A binder at this site had to cover exposed aromatic and aliphatic side chains on neighbouring helices while also satisfying the charged and polar groups among them. Burying nonpolar surface generally pays, but burying a polar group without a partner costs energy. The target was the heterocyst frequency control protein PatD from Oscillatoriales, possibly a single domain of it, and the binder was an antibody Fv.

Target sequence: MLTSMLPPEPHQQKYQEFHQALLRLQGAARETAPNRAALLKEASALQQFFQEQILSLSVEELPPELMPWLQSYHTETHKQLRLLAADLSFWQAARQPGTIEQRSAQVRTRLETLISYSETVLG

Starting design: VH: EVQLVESGAEVKKPGSSVKVSCMASGGTFRKYAFSWVRQAPGQGLEWMGGILPKSGLTNYAQKFQGRVTITADASTSTVYMELSSLRSEDTAVYYCARGLASRYSAPFGIAMGVWGQGTTVTVSS VL: QSALTQPASLSGSPGQSITISCSGSSSNIGRYNFVSWYQQHPGKAPKLIIYDVSKRPSGVSDRLSGSKSGTTASLTISGLQAEDEADYYCSSLVDFLTVVFGGGTKLTVL

Predicted structure:
Amino acid sequence: MLTSMLPPEPHQQKYQEFHQALLRLQGAARETAPNRAALLKEASALQQFFQEQILSLSVEELPPELMPWLQSYHTETHKQLRLLAADLSFWQAARQPGTIEQRSAQVRTRLETLISYSETVLG
Amino acid sequence: EVQLVESGAEVKKPGSSVKVSCMASGGTFRKYAFSWVRQAPGQGLEWMGGILPKSGLTNYAQKFQGRVTITADASTSTVYMELSSLRSEDTAVYYCARGLASRYSAPFGIAMGVWGQGTTVTVSS
Amino acid sequence: QSALTQPASLSGSPGQSITISCSGSSSNIGRYNFVSWYQQHPGKAPKLIIYDVSKRPSGVSDRLSGSKSGTTASLTISGLQAEDEADYYCSSLVDFLTVVFGGGTKLTVL
């Protein structure tokens, strides 16, 4: 039986902070009459946090058995964050009620995907 | 020694649902991912979906999206798979499987190290 | 119709080496290093024999080895024995949270 293999303590904190920030963004996106410009700002800050605090983590400091999964998580989440930025831009630009709802649903689905990914790396 | 014990064989009519259980013994339930894999007679293995019991995270193969629901009950160390709107081609052996390592080494049965013996579900009128 | 293609059957003689291929694409085997192989004897549940492309679980013979090149994974069985006669399945990660199996290969030892 393999024991639970967790990232080093400083890495665990960064993944947890990112996960919590995703949950806050999800909550804000679900509010009645959400502030779309503020959401775009929050998403940009979150993308910057991921790039500066998570993608910058040295793979040489990771246990070898964790490295392949964490590298895949980094790549996939970076892609989803770029797609989130696009989804939010389309939502902010939408003017008709039907289009606004379609774009907000896509943002919610994207956030669910990001949150699901983050749950695979939490300690 | 970890064992997965599945519920008994089922005979079902088309249009109904089946819920198969899989009880894990001899190990820490919440640390592992679980998958459901089926095998129709004379056919290959087909991944249906998986669950991370700690978080409740699930994911399903596209073919079963909308018909399959996978749940976990940590208090009984049991994973469930429910398949609705049954048809004859759902006749198969349904296996539960547990990941070899914790959630960081392939969350949904990429490395399924422990298998139940399978539950035969027969769908006929 | 599986996203991972295996030969339907292969055969070999005792003592020989045989290689089972698992052909995928840039969206699965070519993208991720999460390939597993399973052995299934008739009437039995599958058994994990290789994970993470080339790693063997405890208790699996070192006669079994795995590798990949590009979008194709391979399982090699050296020193073929009668007990190796079984069905073999590859699996891979797809779309980060989804798993697919190959169609399976029936290995006969003559």
């Amino acid at each position: 039986m393999l024991t639970s293999m967790l990232p080093p303590e400083p890495h665990q904190q960064k993944y947890q902070e990112f996960h919590q920030a995703l949950l806050r963004l999800q909550g804000a996106a679900r509010e009645t009459a959400p502030n779309r410009a503020a959401l775009l700002k929050e998403a940009s800050a979150l993308q910057q946090f991921f790039q500066e605090q998570i993608l910058s983590l040295s793979v040489e400091e990771l246990p070898p058995e964790l490295m392949p999964w964490l590298q895949s998580y980094h790549t996939e989440t970076h892609k989803q964050l770029r797609l989130l930025a696009a989804d939010l831009s389309f939502w902010q630009a939408a003017r008709q009620p039907g289009t606004i709802e379609q774009r907000s649903a896509q943002v919610r689905t994207r956030l669910e995907t990001l949150i699901s990914y983050s749950e695979t790396v939490l300690g | 020694e970890v064992q997965l014990v599945e519920s008994g064989a089922e005979v079902k009519k088309p249009g109904s649902s089946v819920k198969v259980s899989c009880m894990a013994s001899g190990g820490t339930f919440r640390k592992y991912a679980f998958s459901w894999v089926r095998q129709a007679p004379g056919q290959g293995l087909e991944w249906m979906g998986g669950i991370l019991p700690k978080s409740g995270l699930t994911n399903y193969a596209q073919k079963f999206q909308g018909r399959v629901t996978i749940t976990a009950d940590a208090s009984t160390s049991t994973v469930y798979m429910e398949l609705s709107s049954l048809r004859s081609e759902d006749t198969a052996v349904y296996y539960c499987a547990r990941g070899l390592a914790s959630r960081y080494s392939a969350p949904f049965g990429i490395a399924m190290g422990v298998w139940g013996q399978g539950t035969t579900v027969t769908v006929s009128s | 119709q599986s996203a991972l293609t295996q030969p339907a059957s292969l055969s070999g003689s005792p003592g020989q080496s045989i290689t089972i291929s698992c052909s995928g694409s840039s969206s699965n085997i070519g993208r991720y290093n999460f390939v597993s192989w399973y052995q299934q004897h008739p009437g039995k549940a599958p058994k994990l024999i290789i994970y993470d492309v080339s790693k063997r679980p405890s208790g699996v013979s070192d006669r079994l080895s795995g590798s990949k090149s590009g979008t194709t994974a391979s399982l090699t069985i050296s020193g073929l024995q009668a007990e190796d006669e079984a069905d073999y399945y590859c699996s891979s990660l797809v779309d980060f949270l989804t798993v697919v199996f190959g169609g399976g290969t029936k290995l006969t030892v003559l």

Residues are numbered sequentially along each chain, and those labelled heavy or light belong to the binder. Every structure and every effect on binding came from computation, not measurement.

## Mutant 1: heavy S55->R

Heavy S55, in CDR-H2, only grazed target E119. With S55->R, predicted affinity improved over the starting design, and the mutant became the running best. Arginine lay against target E119 and L122 and hydrogen-bonded to the backbone of G123. Its length probably let it reach a chain end that serine could not.

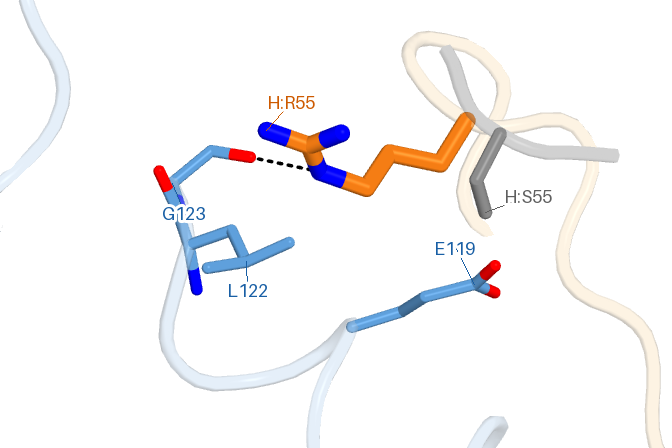
Heavy S55->R is shown with target E119, L122 and G123, with the old side chain gray, the new one orange and target residues blue. The close-ups each come from a single predicted structure, whose polar contacts are dashed; the text goes by what most predictions agree on, which may be fewer bonds.

## Mutant 2: light F96->M

Light F96, in CDR-L3, nestled among target W69, S72, Y73, E76 and Y117. The F96->M variant was predicted to perform better than the running best and was carried forward. Methionine kept the same neighbours, although light Y32 lost its hydrogen bond to target E76. A flexible hydrophobic chain may have fitted this patch more comfortably than a rigid ring.

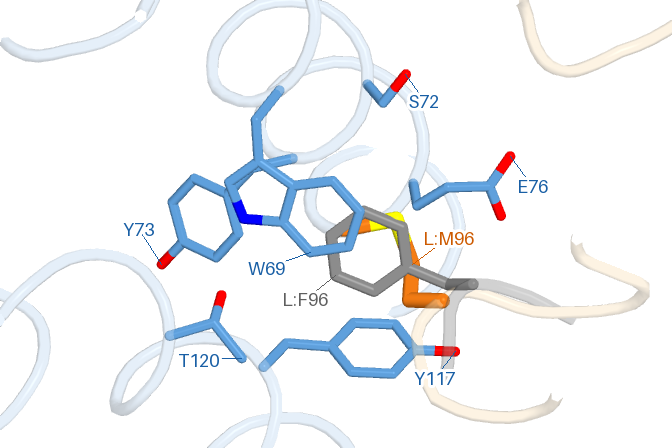
Light F96->M is shown with target W69, S72, Y73, E76, Y117 and T120.

## Mutant 3: heavy T28->S

Heavy T28, in CDR-H1, had no lasting contact with the target. T28->S left predicted affinity as it was and was not kept. Serine made no steady contact either, so the missing methyl group presumably mattered little.

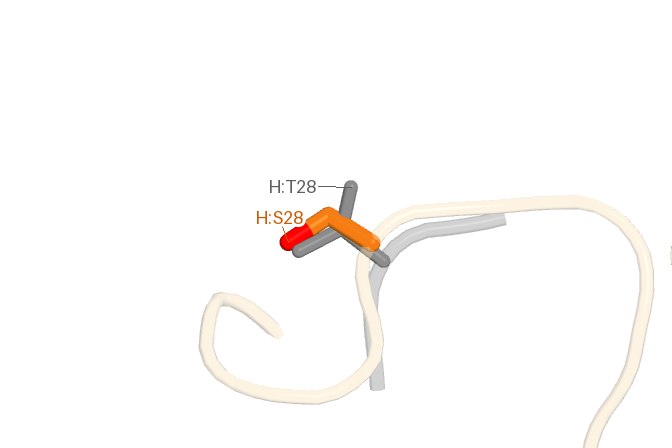
Heavy T28->S is shown, with no target residue near enough to draw.

## Mutant 4: heavy K31->G

Heavy K31, in CDR-H1, rested against target M5. With K31->G, computed affinity was retained, and the running best stood. Glycine merely brushed target S4, suggesting that lysine's contact with the target's N-terminal segment had contributed little.

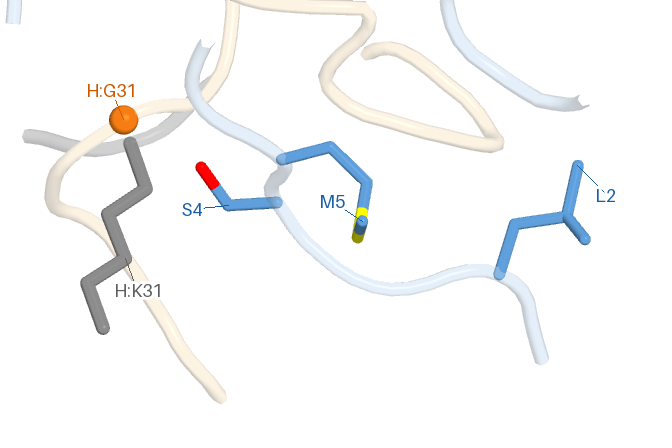
Heavy K31->G is shown with target L2, S4 and M5.

## Mutant 5: heavy P107->V

Heavy P107, in CDR-H3, lay against target W69. The P107->V variant was predicted to perform on par with the running best and was set aside. Valine also met W69, and light Y32 regained its hydrogen bond to target E76. Either compact nonpolar residue apparently served beside the indole ring.

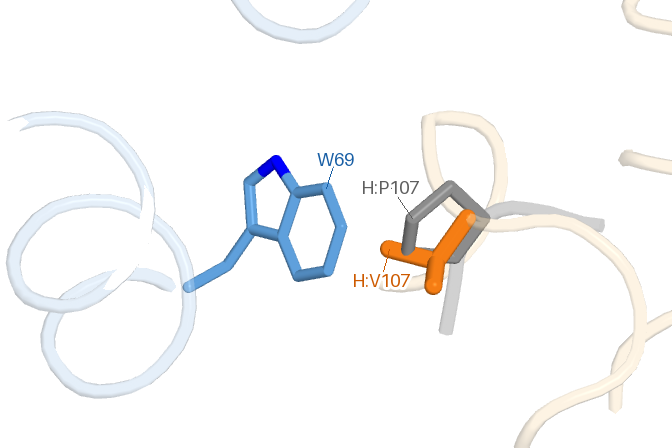
Heavy P107->V is shown with target W69.

## Mutant 6: light M96->V

Light M96 touched target W69, S72, Y73, E76 and Y117. M96->V greatly weakened predicted affinity and was dropped. The mutant could not be placed on the target with confidence. Short, branched valine plausibly failed to span a patch that both methionine and phenylalanine had reached.

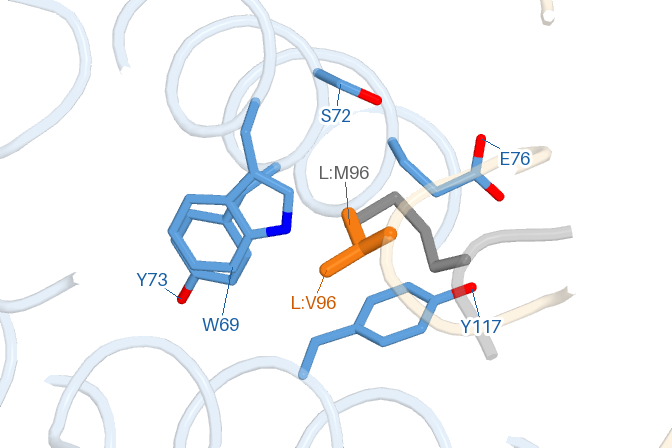
Light M96->V is shown with target W69, S72, Y73, E76 and Y117.

## Mutant 7: heavy S102->T

Heavy S102, in CDR-H3, contacted target M5. After S102->T, modelled affinity held level, so the running best remained. Threonine only skimmed M5, while heavy A106 met target W69 and heavy R55 re-formed its intermittent hydrogen bond to the target G123 backbone. These small shifts may have offset one another.

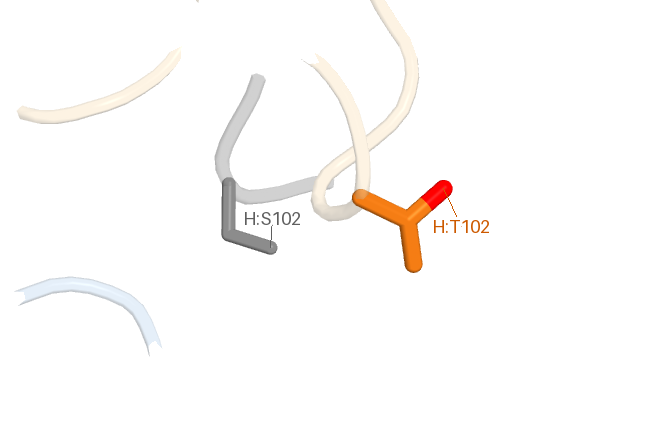
Heavy S102->T is shown with the old binder laid onto the new pose and no target residue near enough to draw.

## Mutant 8: light Y32->H

Light Y32, in CDR-L1, leaned on target E76 without a steady hydrogen bond. The Y32->H variant was predicted to outperform the running best and replaced it. Histidine contacted and hydrogen-bonded to both target S72 and E76. Light R31 also reached target T75, and light D95 reached target Y117. The smaller ring, whose nitrogens can donate or accept hydrogen bonds, probably suited this polar stretch of helix and let nearby residues settle closer.

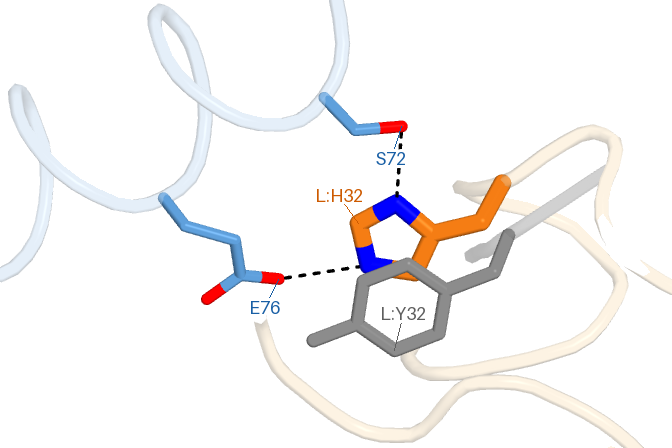
Light Y32->H is shown with target S72 and E76.

## Mutant 9: light V94->A

Light V94, in CDR-L3, had only glancing contact with target E76. V94->A weakened predicted affinity and was discarded. Alanine made no steady target contact. So faint a loss hardly explained the result, and valine may instead have supported the loop carrying light M96.

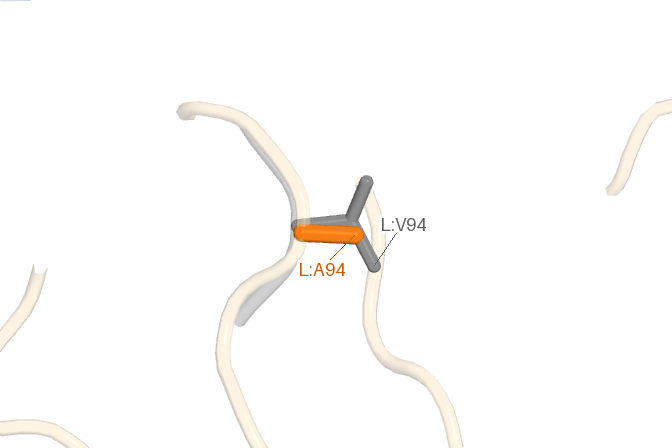
Light V94->A is shown, with no target residue near enough to draw.

## Mutant 10: heavy L57->F

Heavy L57, in CDR-H2, sat against target S116. With L57->F, computed affinity fell below that of the running best, which stayed in place. Phenylalanine touched target S116 and E119. Heavy K54 met target G123, and heavy R55 gained a hydrogen bond to target H19 and a salt bridge to E119. However, light H32 let go of target S72, and light R31 of T75. The larger ring may have favored the heavy chain's contacts at the light chain's expense.

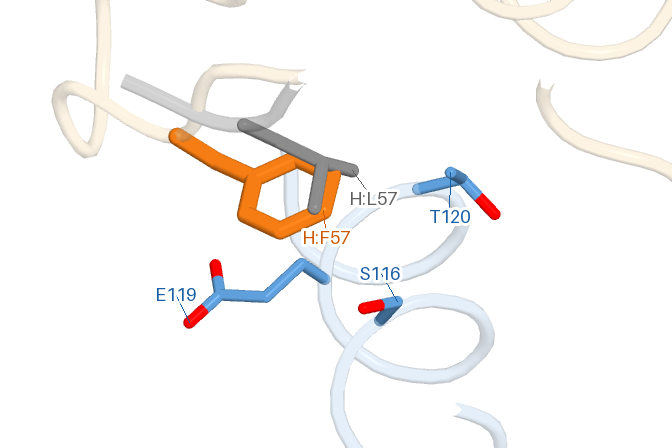
Heavy L57->F is shown with target S116, E119 and T120.

## Mutant 11: heavy T28->S

Heavy T28 still lacked a steady target contact when T28->S was tried again, now alongside light H32. The variant was predicted to match the running best and was not adopted. Serine again found no partner, as suited a position outside the interface.

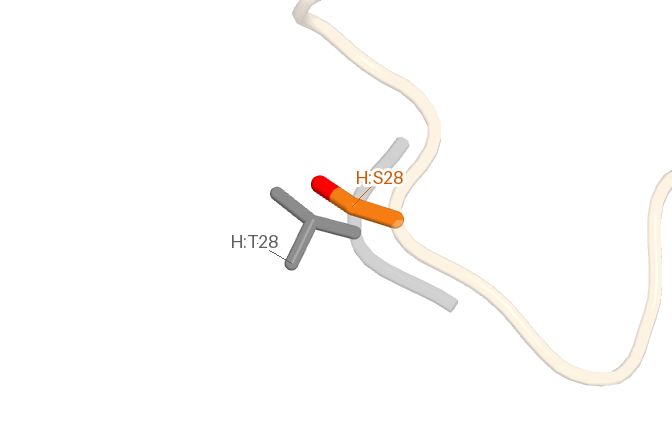
Heavy T28->S is shown, with no target residue close enough to appear.

## Mutant 12: light V94->N

Light V94 lay at the fringe of target E76. V94->N sharply weakened predicted affinity and was rejected. No reliable binding arrangement emerged, so contacts offered no explanation. Together with the alanine result, this suggested that CDR-L3 needed valine's branched, nonpolar bulk to keep its shape.

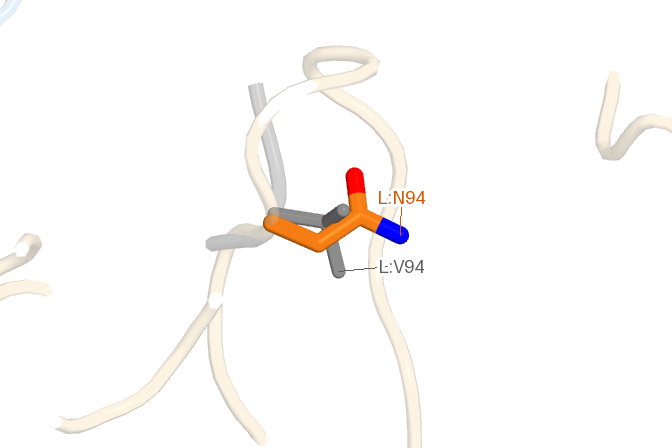
Light V94->N is shown laid onto the earlier design's pose, with no target residue near enough to draw.

## Mutant 13: light Y51->R

Light Y51, a framework residue, did not consistently touch the target. With Y51->R, expected affinity was unchanged, and the running best was kept. Arginine also stayed unengaged, so its charge probably had little to act on.

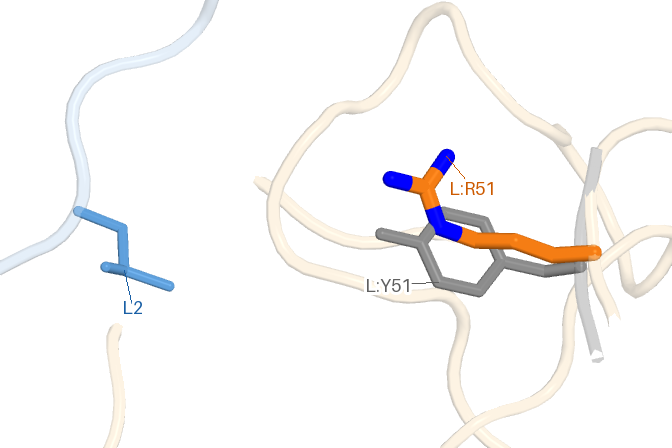
Light Y51->R is shown with target L2.

## Mutant 14: heavy Y104->R

Heavy Y104, in CDR-H3, lay against hydrophobic target L66, W69 and V121. The Y104->R variant was predicted to perform about as well as the running best and was not carried forward. Arginine contacted target T3 and E65 instead. These polar neighbours may have compensated for the lost hydrophobic packing, although no salt bridge appeared.

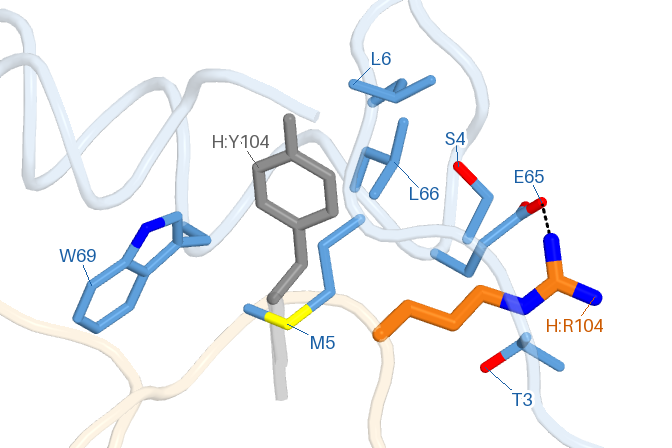
Heavy Y104->R is shown with target T3, S4, M5, L6, E65, L66 and W69.

## Mutant 15: light L93->Y

Light L93, in CDR-L3, touched target W69. L93->Y lowered predicted affinity and was not kept. Tyrosine still met W69, but light M96 lost target S72, light D95 lost target Y117, and light R31 traded packing against target T75 for E76. The bulkier ring probably nudged the light chain out of its close fit.

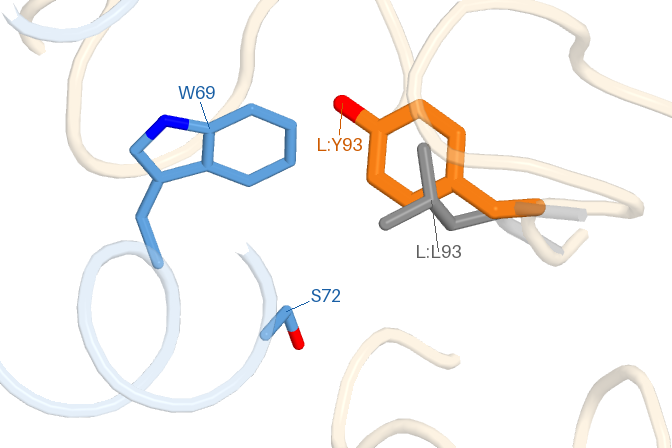
Light L93->Y is shown with target W69 and S72.

## Mutant 16: heavy L57->G

Heavy L57 covered target S116. With L57->G, modelled affinity diminished, leaving the running best unchanged. Glycine had no steady target contact, though heavy R103 picked up target M5. Since both enlarging and removing the side chain had hurt, leucine's intermediate size seemed to fit the gap.

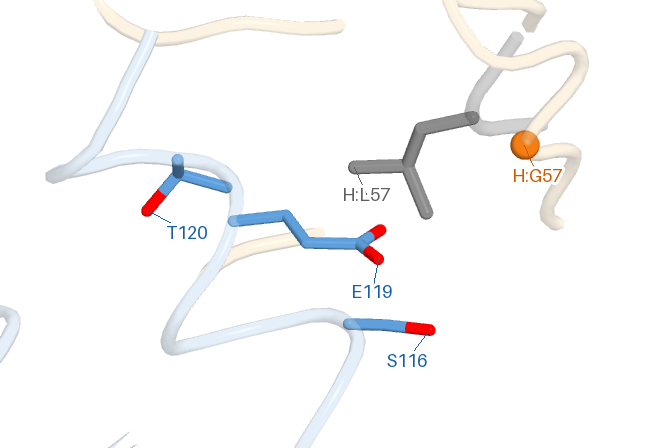
Heavy L57->G is shown with target S116, E119 and T120.

## Mutant 17: light M96->F

Light M96 occupied the patch formed by target W69, S72, Y73, E76 and Y117. The M96->F variant, which restored the starting residue, was predicted to perform far worse than the running best and was dropped. Phenylalanine kept those neighbours and added target T120, but the binder shifted. Heavy Y104 lost target L66, light L93 lost target W69, and light D95 lost target Y117. The penalty exceeded the earlier gain from the reverse mutation, perhaps because the fit established with light H32 left less room for a rigid ring.

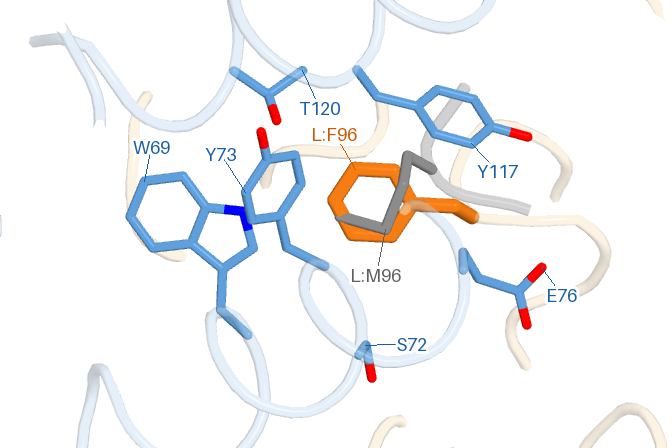
Light M96->F is shown with target W69, S72, Y73, E76, Y117 and T120.

## What the predictions favored

The best design overall was mutant 8, combining heavy S55->R, light F96->M and light Y32->H. Its predicted binding was far better than that of the starting design, although the modelled interface carried only moderate confidence.

Final design: VH: EVQLVESGAEVKKPGSSVKVSCMASGGTFRKYAFSWVRQAPGQGLEWMGGILPKRGLTNYAQKFQGRVTITADASTSTVYMELSSLRSEDTAVYYCARGLASRYSAPFGIAMGVWGQGTTVTVSS VL: QSALTQPASLSGSPGQSITISCSGSSSNIGRHNFVSWYQQHPGKAPKLIIYDVSKRPSGVSDRLSGSKSGTTASLTISGLQAEDEADYYCSSLVDMLTVVFGGGTKLTVL

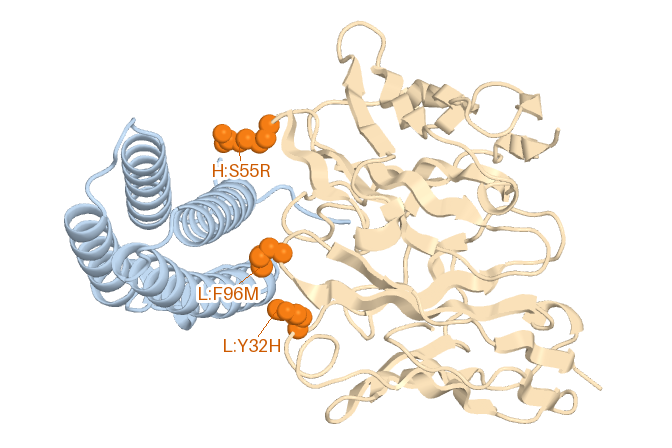
The whole final complex is shown with the target pale blue, the binder pale orange and the side chains that differ from the start as orange spheres.

The interface centred on target W69, surrounded by light F34, L93 and M96 and heavy Y104 and P107, with light D95, M96 and L97 covering target Y117. The predictions favored long, flexible, hydrophobic methionine at light 96 and a small hydrogen-bonding ring at light 32 for target S72 and E76, beside the salt bridge from light R31 to E76. Near the target's C-terminus, they favored arginine's reach at heavy 55 and a medium aliphatic side chain at heavy 57.

The mutations tried at heavy 28, 31, 102, 104 and 107 and at light 51 made little predicted difference. The changes to avoid, by these predictions, were a short branched residue or a rigid ring at light 96, aromatic bulk at light 93 or heavy 57, glycine at heavy 57, and a smaller or polar replacement for light V94.